The target was tRNA pseudouridine synthase A from the Terrabacteria group.

Target sequence: MRHLALTVQYDGTDYRGFQSQPQGNTIQDELERALTELLQHPVKVTGAGRTDAGVHAIGQVIALRTGNPIPEENLLRALNALLGPAISAVECRQVPDQFHPCYSASGKLYSYRILNRSLPSPFIERFAWHVSEPLDVEAMRQVAVRLKGEHDFAAFASAGSSARTTVRQIWRLDVETESELIETRVAGSGFLYMMVRNIMGALVEAGRGRISADDIEKILHDLDRAAAPPPAPPQGLCLVRVEY

Starting binder sequence: MIENMTKEEKKEFAEEQKEIAEALKELGYDVLDVPEDWENPKKLKAVFDDLDSATGEYLENEGQ

The two are predicted to dock like this:
């Protein structure tokens, strides 16, 4: 019995997220369909992390088990031939029996992309949030400084039961600009539901001049979800890498 | 912090996560199981994050 890990990339636009659910139409469903056809037995995959509806990935990691002896290079080619254009497998490797794509991970890296210019772009809009008003990037960075580190992120989560279960660490929260693109990179050990998108919403409201770094610090301290800015849309968010 | 829980607190927390996971599975959501070594705080945190996200998906689908 072989234990395999695959790195997969996907355009999440038309999917209801990564993880299987009753409504169907998830990245996991498509992967399991294609792998089941290829390997000639039912295949269940385990992913490193859930991504929301419309969220993308460059470096999602899945694990599966199979007795099929197909060489890894041939598996990749055959799998990609069976997948639609929105999903591709880009690496396959054998992993130890104890490997678990979620539990073995030490952290995750996300990126969030904003097109900051007055006019839209059909070449970018699928993978970025178009914000037409000029954003004050330094104001965004001031908020990022306050959110980096260890905090109770209950105000930036959609669900949570207590402060003891909503404390998380953000190791990296960098706001970078290149021409009309603003790209934020967010790294940490784990994230609550909608947490990265809520953080990005706060950064953009700061860039609009509607909220200050002091306001964000108060929202964090007070655990005040109602005062937190609305979440950024999913198309700007991409799971870049899972660290092992 | 889960790391700061007593053994009894971790057991109660793990049992709560197991009940949530079972309910979500009955509703058709693929979620992580609470691991056999449930005292491991890294694994408990990972399960909590997964179930938190699945619960959010469920509530969104139900218009909550």

All structures and binding outcomes here were computed rather than measured.

## Design 1: F48I+G56K+E60D

With F48I+G56K+E60D, computed binding fell far below that of the start, which remained the running best. All three positions lay on the binder's second helix. Phe48 had rested against target Thr165 and Leu192, while Gly56 and Glu60 only grazed target Tyr193. The variant could not be placed reliably, so the loss could not be traced to one substitution.

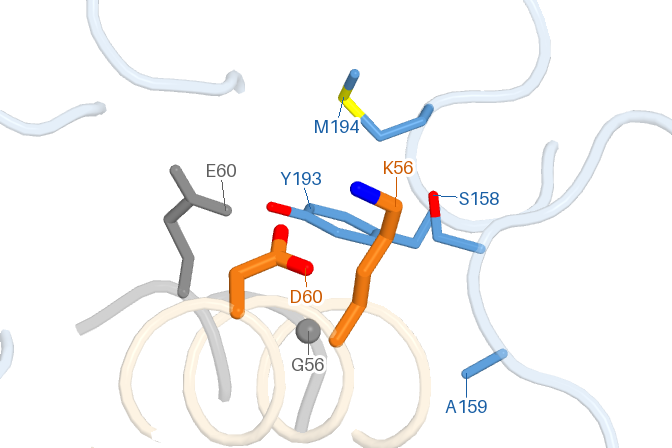
E60D and G56K overlaid on the earlier pose near target Ser158, Tyr193 and Met194, with old side chains gray, new ones orange and target residues blue. Here and below, any dashes link polar atoms that lie close in one sampled model; only those that persist from model to model count as bonds in the text.

## Design 2: K43F+D49E

K43F+D49E outperformed the start in silico and became the running best. On the second helix, Phe43 lay against target Tyr103 as the lysine had, now pairing one aromatic ring with another. Glu49 kept the aspartate's salt bridge to target Arg168 and also packed against that arginine, Gly190 and Phe191. Its extra methylene probably supplied the reach, though either substitution could have driven the gain.

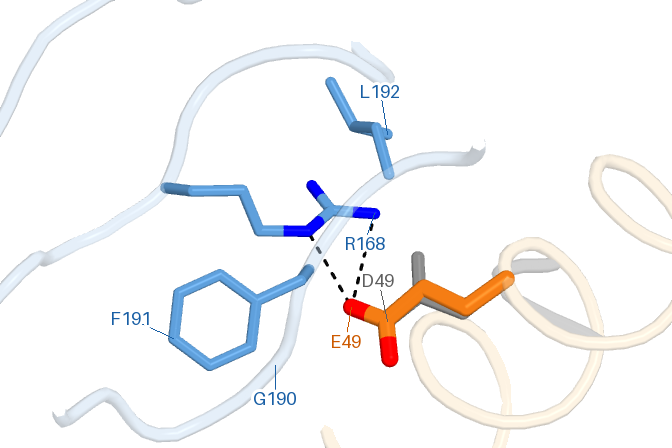
D49E beside target Arg168, Gly190, Phe191 and Leu192.

## Design 3: A46K+F48E+S53Y

The modelled interaction got much weaker with A46K+F48E+S53Y, and the set was dropped. Along the binder's second helix, Ala46 had touched target Tyr103, Phe48 had met Thr165 and Leu192, and Ser53 had sat against Arg50 and Tyr193. A tyrosine may have been too large for the serine's place, but no dependable pose emerged to test that idea.

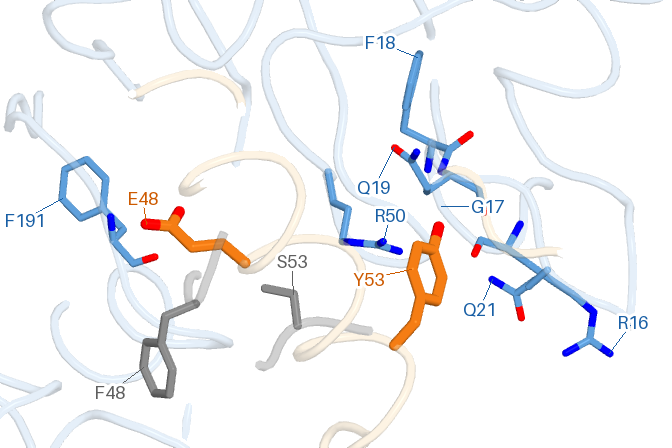
S53Y and F48E overlaid on the earlier pose, with target Gln19, Arg50 and Phe191.

## Design 4: E9A+F13I+F43L

E9A+F13I+F43L was predicted to bind far worse than the running best and was discarded. On the first helix, Ala9 gave up the glutamate's salt bridge to target Arg164, and Ile13 merely brushed Arg164 where the phenylalanine had packed against Thr165. Leu43 still met target Tyr103. The binder shifted, its Met1 leaving target Val167 and its Pro35 and Lys42 losing contacts with Tyr103. A loosened first helix may have unsettled the rest.

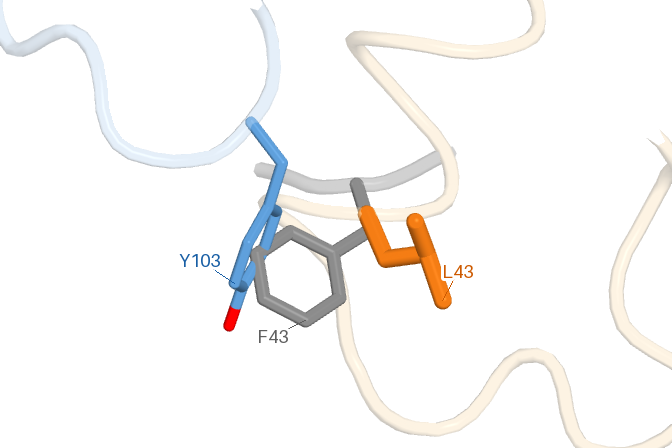
F43L next to target Tyr103.

## Design 5: M5W+L24F

Computed binding went down sharply with M5W+L24F, so neither substitution was kept. Binder Met5, in the N-terminal loop, had leaned on target Arg164, while Leu24 in the first helix had no lasting target contact. Both side chains grew, and the prediction found no reliable complex. Any harm from Phe24 might have come through the binder's own packing.

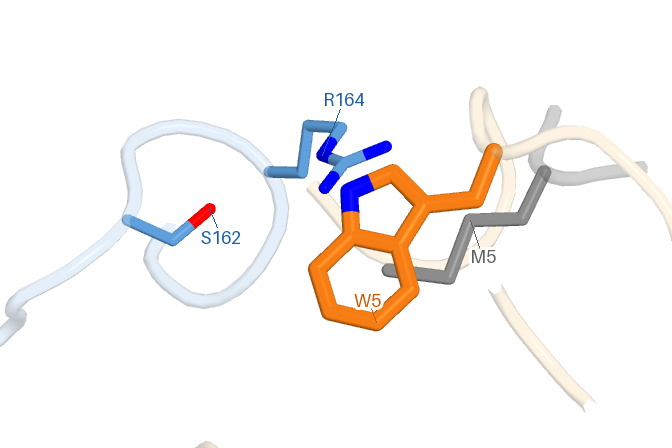
M5W overlaid on the earlier pose near target Ser162 and Arg164.

## Design 6: Y29V+D30H+E57P

Y29V+D30H+E57P underperformed badly in silico and was set aside. In the loop between the binder's helices, Tyr29 had covered target Gln21 and Pro22, and Asp30 had hydrogen-bonded with Gln19, Ser20, Gln28 and Arg50 while pairing with Lys44. Binder Glu57 had formed a salt bridge with target Arg50. The new binding mode was uncertain, but removing two acids and an aromatic ring while putting proline into a helix offered several likely causes.

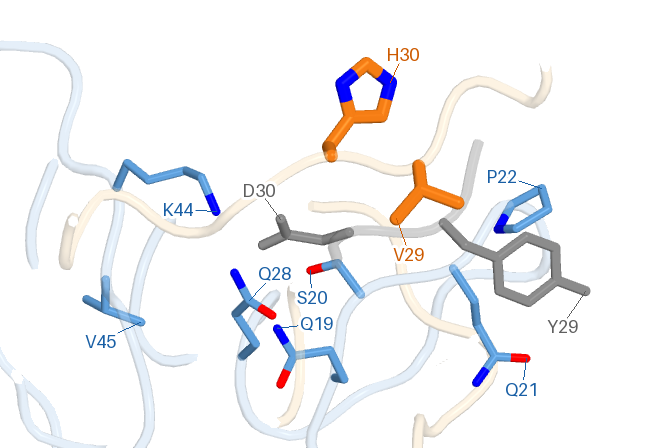
D30H and Y29V overlaid on the earlier pose, with target Gln19 to Pro22, Gln28 and Lys44.

## Design 7: K42Q+F43H+E49K

K42Q+F43H+E49K made the modelled interaction far weaker, leaving the running best unchanged. On the second helix, Lys42 had hydrogen-bonded to the target backbone at Tyr103 and Ala105, Phe43 had packed against Tyr103, and Glu49 had paired with Arg168. No convincing pose remained. A lysine facing that arginine would be expected to turn attraction into repulsion, although the charge reversal was not tested alone.

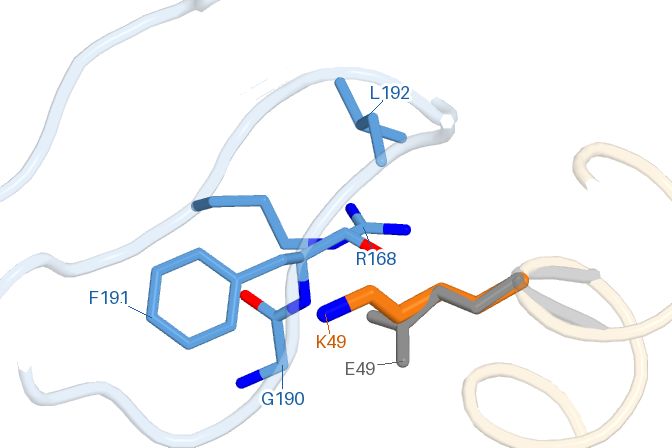
E49K overlaid on the earlier pose beside target Arg168, Gly190 and Phe191.

## Design 8: V31R+D33Y+A54P

A large drop in computed binding followed V31R+D33Y+A54P, and the set was not retained. Binder Val31 in the central loop and Ala54 in the second helix had both skimmed target Arg50, while the backbone of binder Asp33 had hydrogen-bonded to target Tyr103. The model could not settle on a complex. Arg31 may have repelled the target arginine, and Pro54 may have bent the helix.

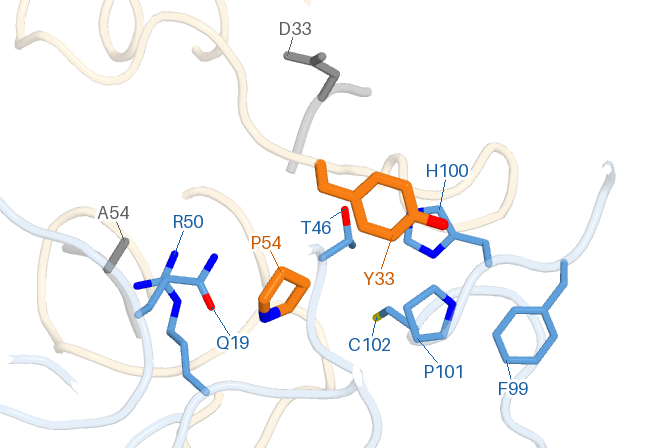
D33Y and A54P overlaid on the earlier pose near target Arg50, His100 and Cys102.

## Design 9: F48M+A54V+N61D

F48M+A54V+N61D was predicted to bind much worse and went no further. On the second helix, Met48 only grazed target Thr165 and Arg168, losing the phenylalanine's firmer packing. Val54 pressed more closely on target Arg50, but Asp61, whose carboxylate cannot donate hydrogen bonds as an amide does, lost the asparagine's links to target Gln21 and Gln23. The binder moved, also breaking its Glu57 salt bridge to target Arg50 and its Asp52 bond to the backbone of target Tyr193.

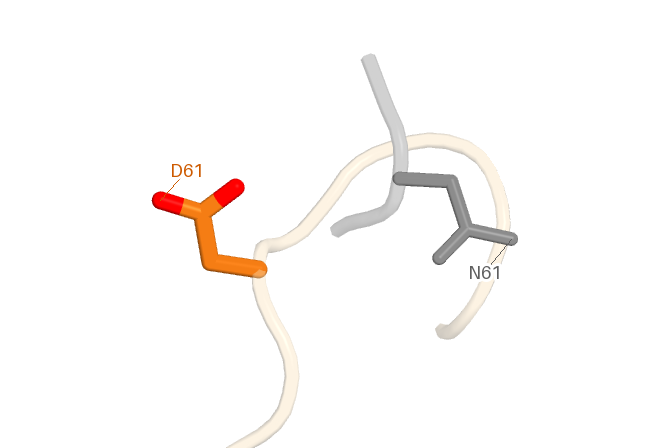
N61D, with the old binder laid onto the new pose and no target residue close enough to draw.

## Design 10: G28M+A46L+F48K

The modelled interaction weakened greatly with G28M+A46L+F48K, which was discarded. Gly28 in the binder's central loop had lightly touched target Ser20, Gln21 and Pro22. On the second helix, Ala46 had met target Tyr103, and Phe48 had met Thr165 and Leu192. The variant had no trustworthy placement. The loop may have needed glycine's flexibility, and Lys48 would have brought positive charge near target Arg164 and Arg168.

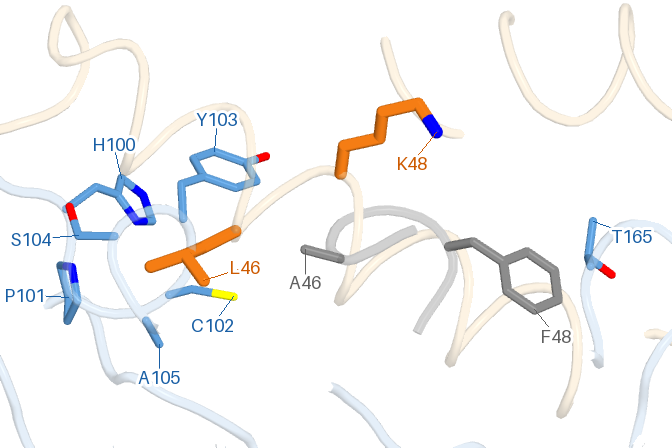
F48K and A46L overlaid on the earlier pose, with target Cys102, Tyr103, Ala105 and Thr165.

## Design 11: M5W+K45Y+F48E

M5W+K45Y+F48E raised computed binding and became the running best. On the second helix, Glu48 replaced largely nonpolar packing with hydrogen bonds to target Thr165 and the backbone of Arg164 and Thr165, plus a salt bridge to Arg168. A carboxylate suited this basic patch with its available backbone amides. Tyr45 made only light contact, with target Thr165 as well as the Arg168 that the lysine had brushed.

Binder Trp5 packed on target Thr165 instead of Arg164, while binder Phe13 made the opposite move. Binder Ile2 also reached Thr165, and Glu16 gained a salt bridge to Arg164. M5W and F48E had each appeared in a much weaker design, so their effects evidently depended on the accompanying substitutions.

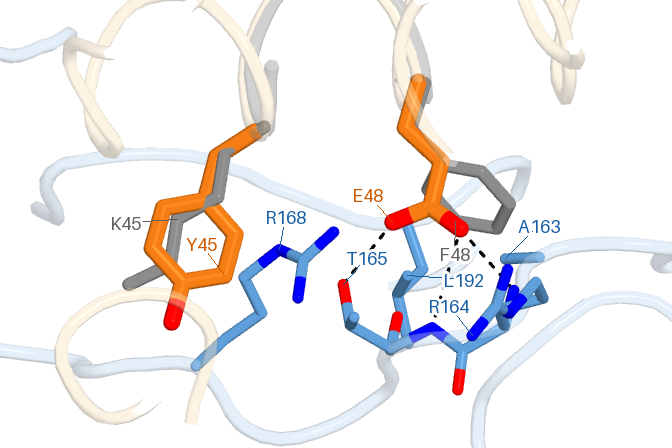
F48E and K45Y beside target Ala163, Arg164, Thr165 and Arg168.

## Design 12: V34I+A46K+G56F

V34I+A46K+G56F outperformed the running best in silico and replaced it. On the second helix, Lys46 kept the alanine's contact with target Tyr103, added packing on Cys102 and hydrogen-bonded to the backbone of Cys102 and Ala105, a good use of a long chain tipped with an amine. Phe56 spread over target Ser158, Gly160, Ser161 and Tyr193, where glycine had offered almost nothing. In the loop, Ile34 just grazed Tyr103, like the valine before it.

Binder Asp52 lost contacts with target Ala163 and Tyr193. The gain probably came from Lys46 and Phe56, though neither was isolated. With A46K and F48E both now accommodated, S53Y became the main suspect in design 3.

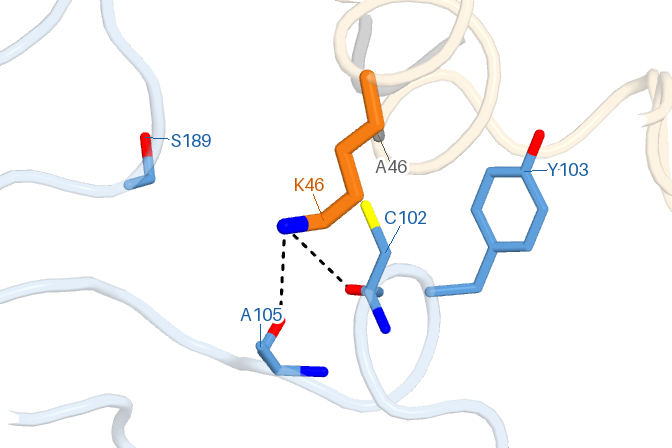
A46K beside target Cys102, Tyr103, Ala105 and Ser189.

## Design 13: L32I+D52S

With L32I+D52S the modelled interaction got far weaker, and the running best stood. Leu32 in the binder's central loop had packed against target Cys102 and Tyr103, while binder Asp52 on the second helix had hydrogen-bonded to target Ser161 and the backbone of Ser162. No reliable pose was found. Isoleucine's earlier branch may have fitted poorly, or the short, neutral serine may have failed to hold those bonds.

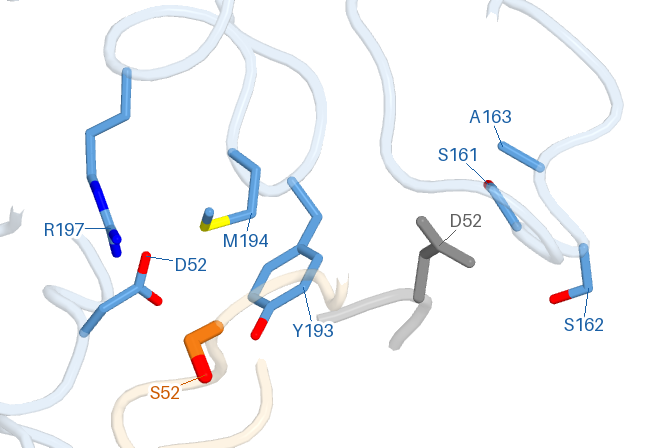
D52S overlaid on the earlier pose near target Ser161, Ser162 and Tyr193.

## Design 14: G28L+K46W

G28L+K46W underperformed by a wide margin in silico and was dropped. The complex was left unresolved. Tryptophan at binder position 46 lacked the amine that had reached the target backbone at Cys102 and Ala105, and added rigid bulk beside Tyr103. Leucine replaced the loop glycine near target Ser20 to Pro22. As in design 10, positions 28 and 46 changed together, so their effects could not be separated.

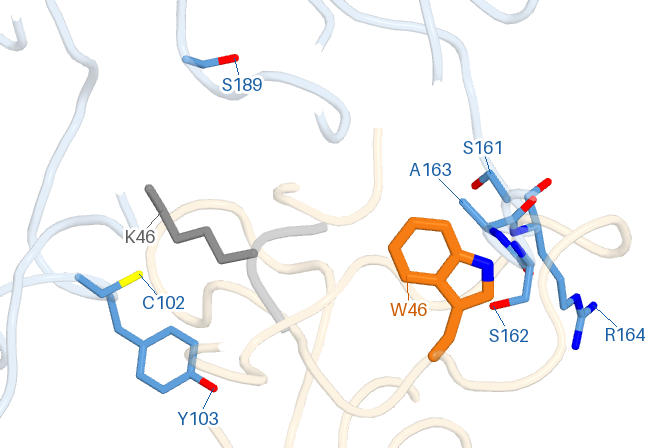
K46W overlaid on the earlier pose beside target Cys102, Tyr103 and Ser189.

## Design 15: V31W+D33E+E48D

Computed binding went down steeply with V31W+D33E+E48D, which was not carried forward. In the binder's loop, Val31 had brushed target Arg50, and Asp33 had bonded through its backbone to Tyr103. Binder Glu48 had hydrogen-bonded to target Arg164 and Thr165. With no credible pose, the cause stayed open: Asp48 may have fallen short of those partners, or Trp31 may have crowded the loop.

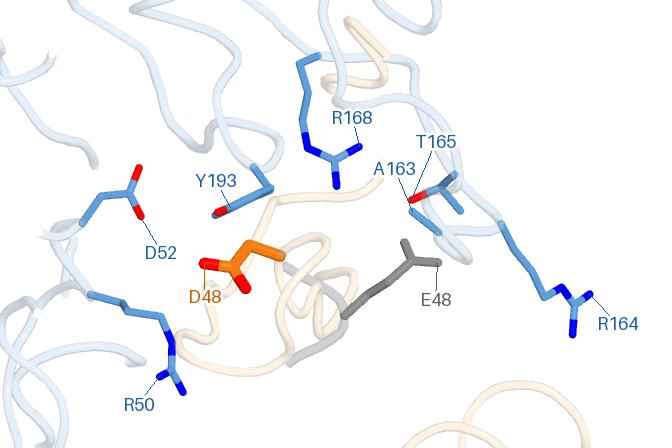
E48D overlaid on the earlier pose near target Ala163, Arg164, Thr165 and Arg168.

## What the target wanted

Design 12 was the best overall, with a confidently modelled interface and far stronger predicted binding than the start. It carried M5W+V34I+K43F+K45Y+A46K+F48E+D49E+G56F.

Final binder sequence: MIENWTKEEKKEFAEEQKEIAEALKELGYDVLDIPEDWENPKFLYKVEEDLDSATFEYLENEGQ

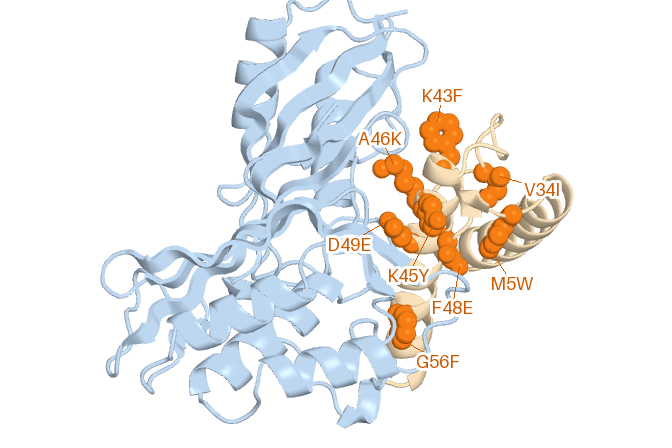
The whole final complex, with the target pale blue, the binder pale orange and side chains that differ from the start as orange spheres.

The predictions favored acidic binder residues facing the target's arginines: Glu49 at Arg168, Asp50 and Glu57 at Arg50, and Glu16 at Arg164. They also favored polar groups able to reach the target backbone, namely Lys42 and Lys46 around Cys102 to Ala105, and Glu48 and Asp52 along Ser162 to Thr165. Binder Asp30 and Asn61 supplied further hydrogen bonds around target Gln19 to Gln28.

Favored packing came from binder Leu32, Pro35 and Phe43 around target Tyr103, Trp5 and Tyr45 on Thr165, Phe13 on Arg164, Tyr29 on Pro22 and Phe56 by Tyr193.

The predictions disfavored designs with proline in the second helix, lysine at binder position 48 or 49, bulk at 28, 31 or 53, or a shortened acid at 48. Because substitutions always came in groups, these cautions were inferences from combinations rather than tests of single residues.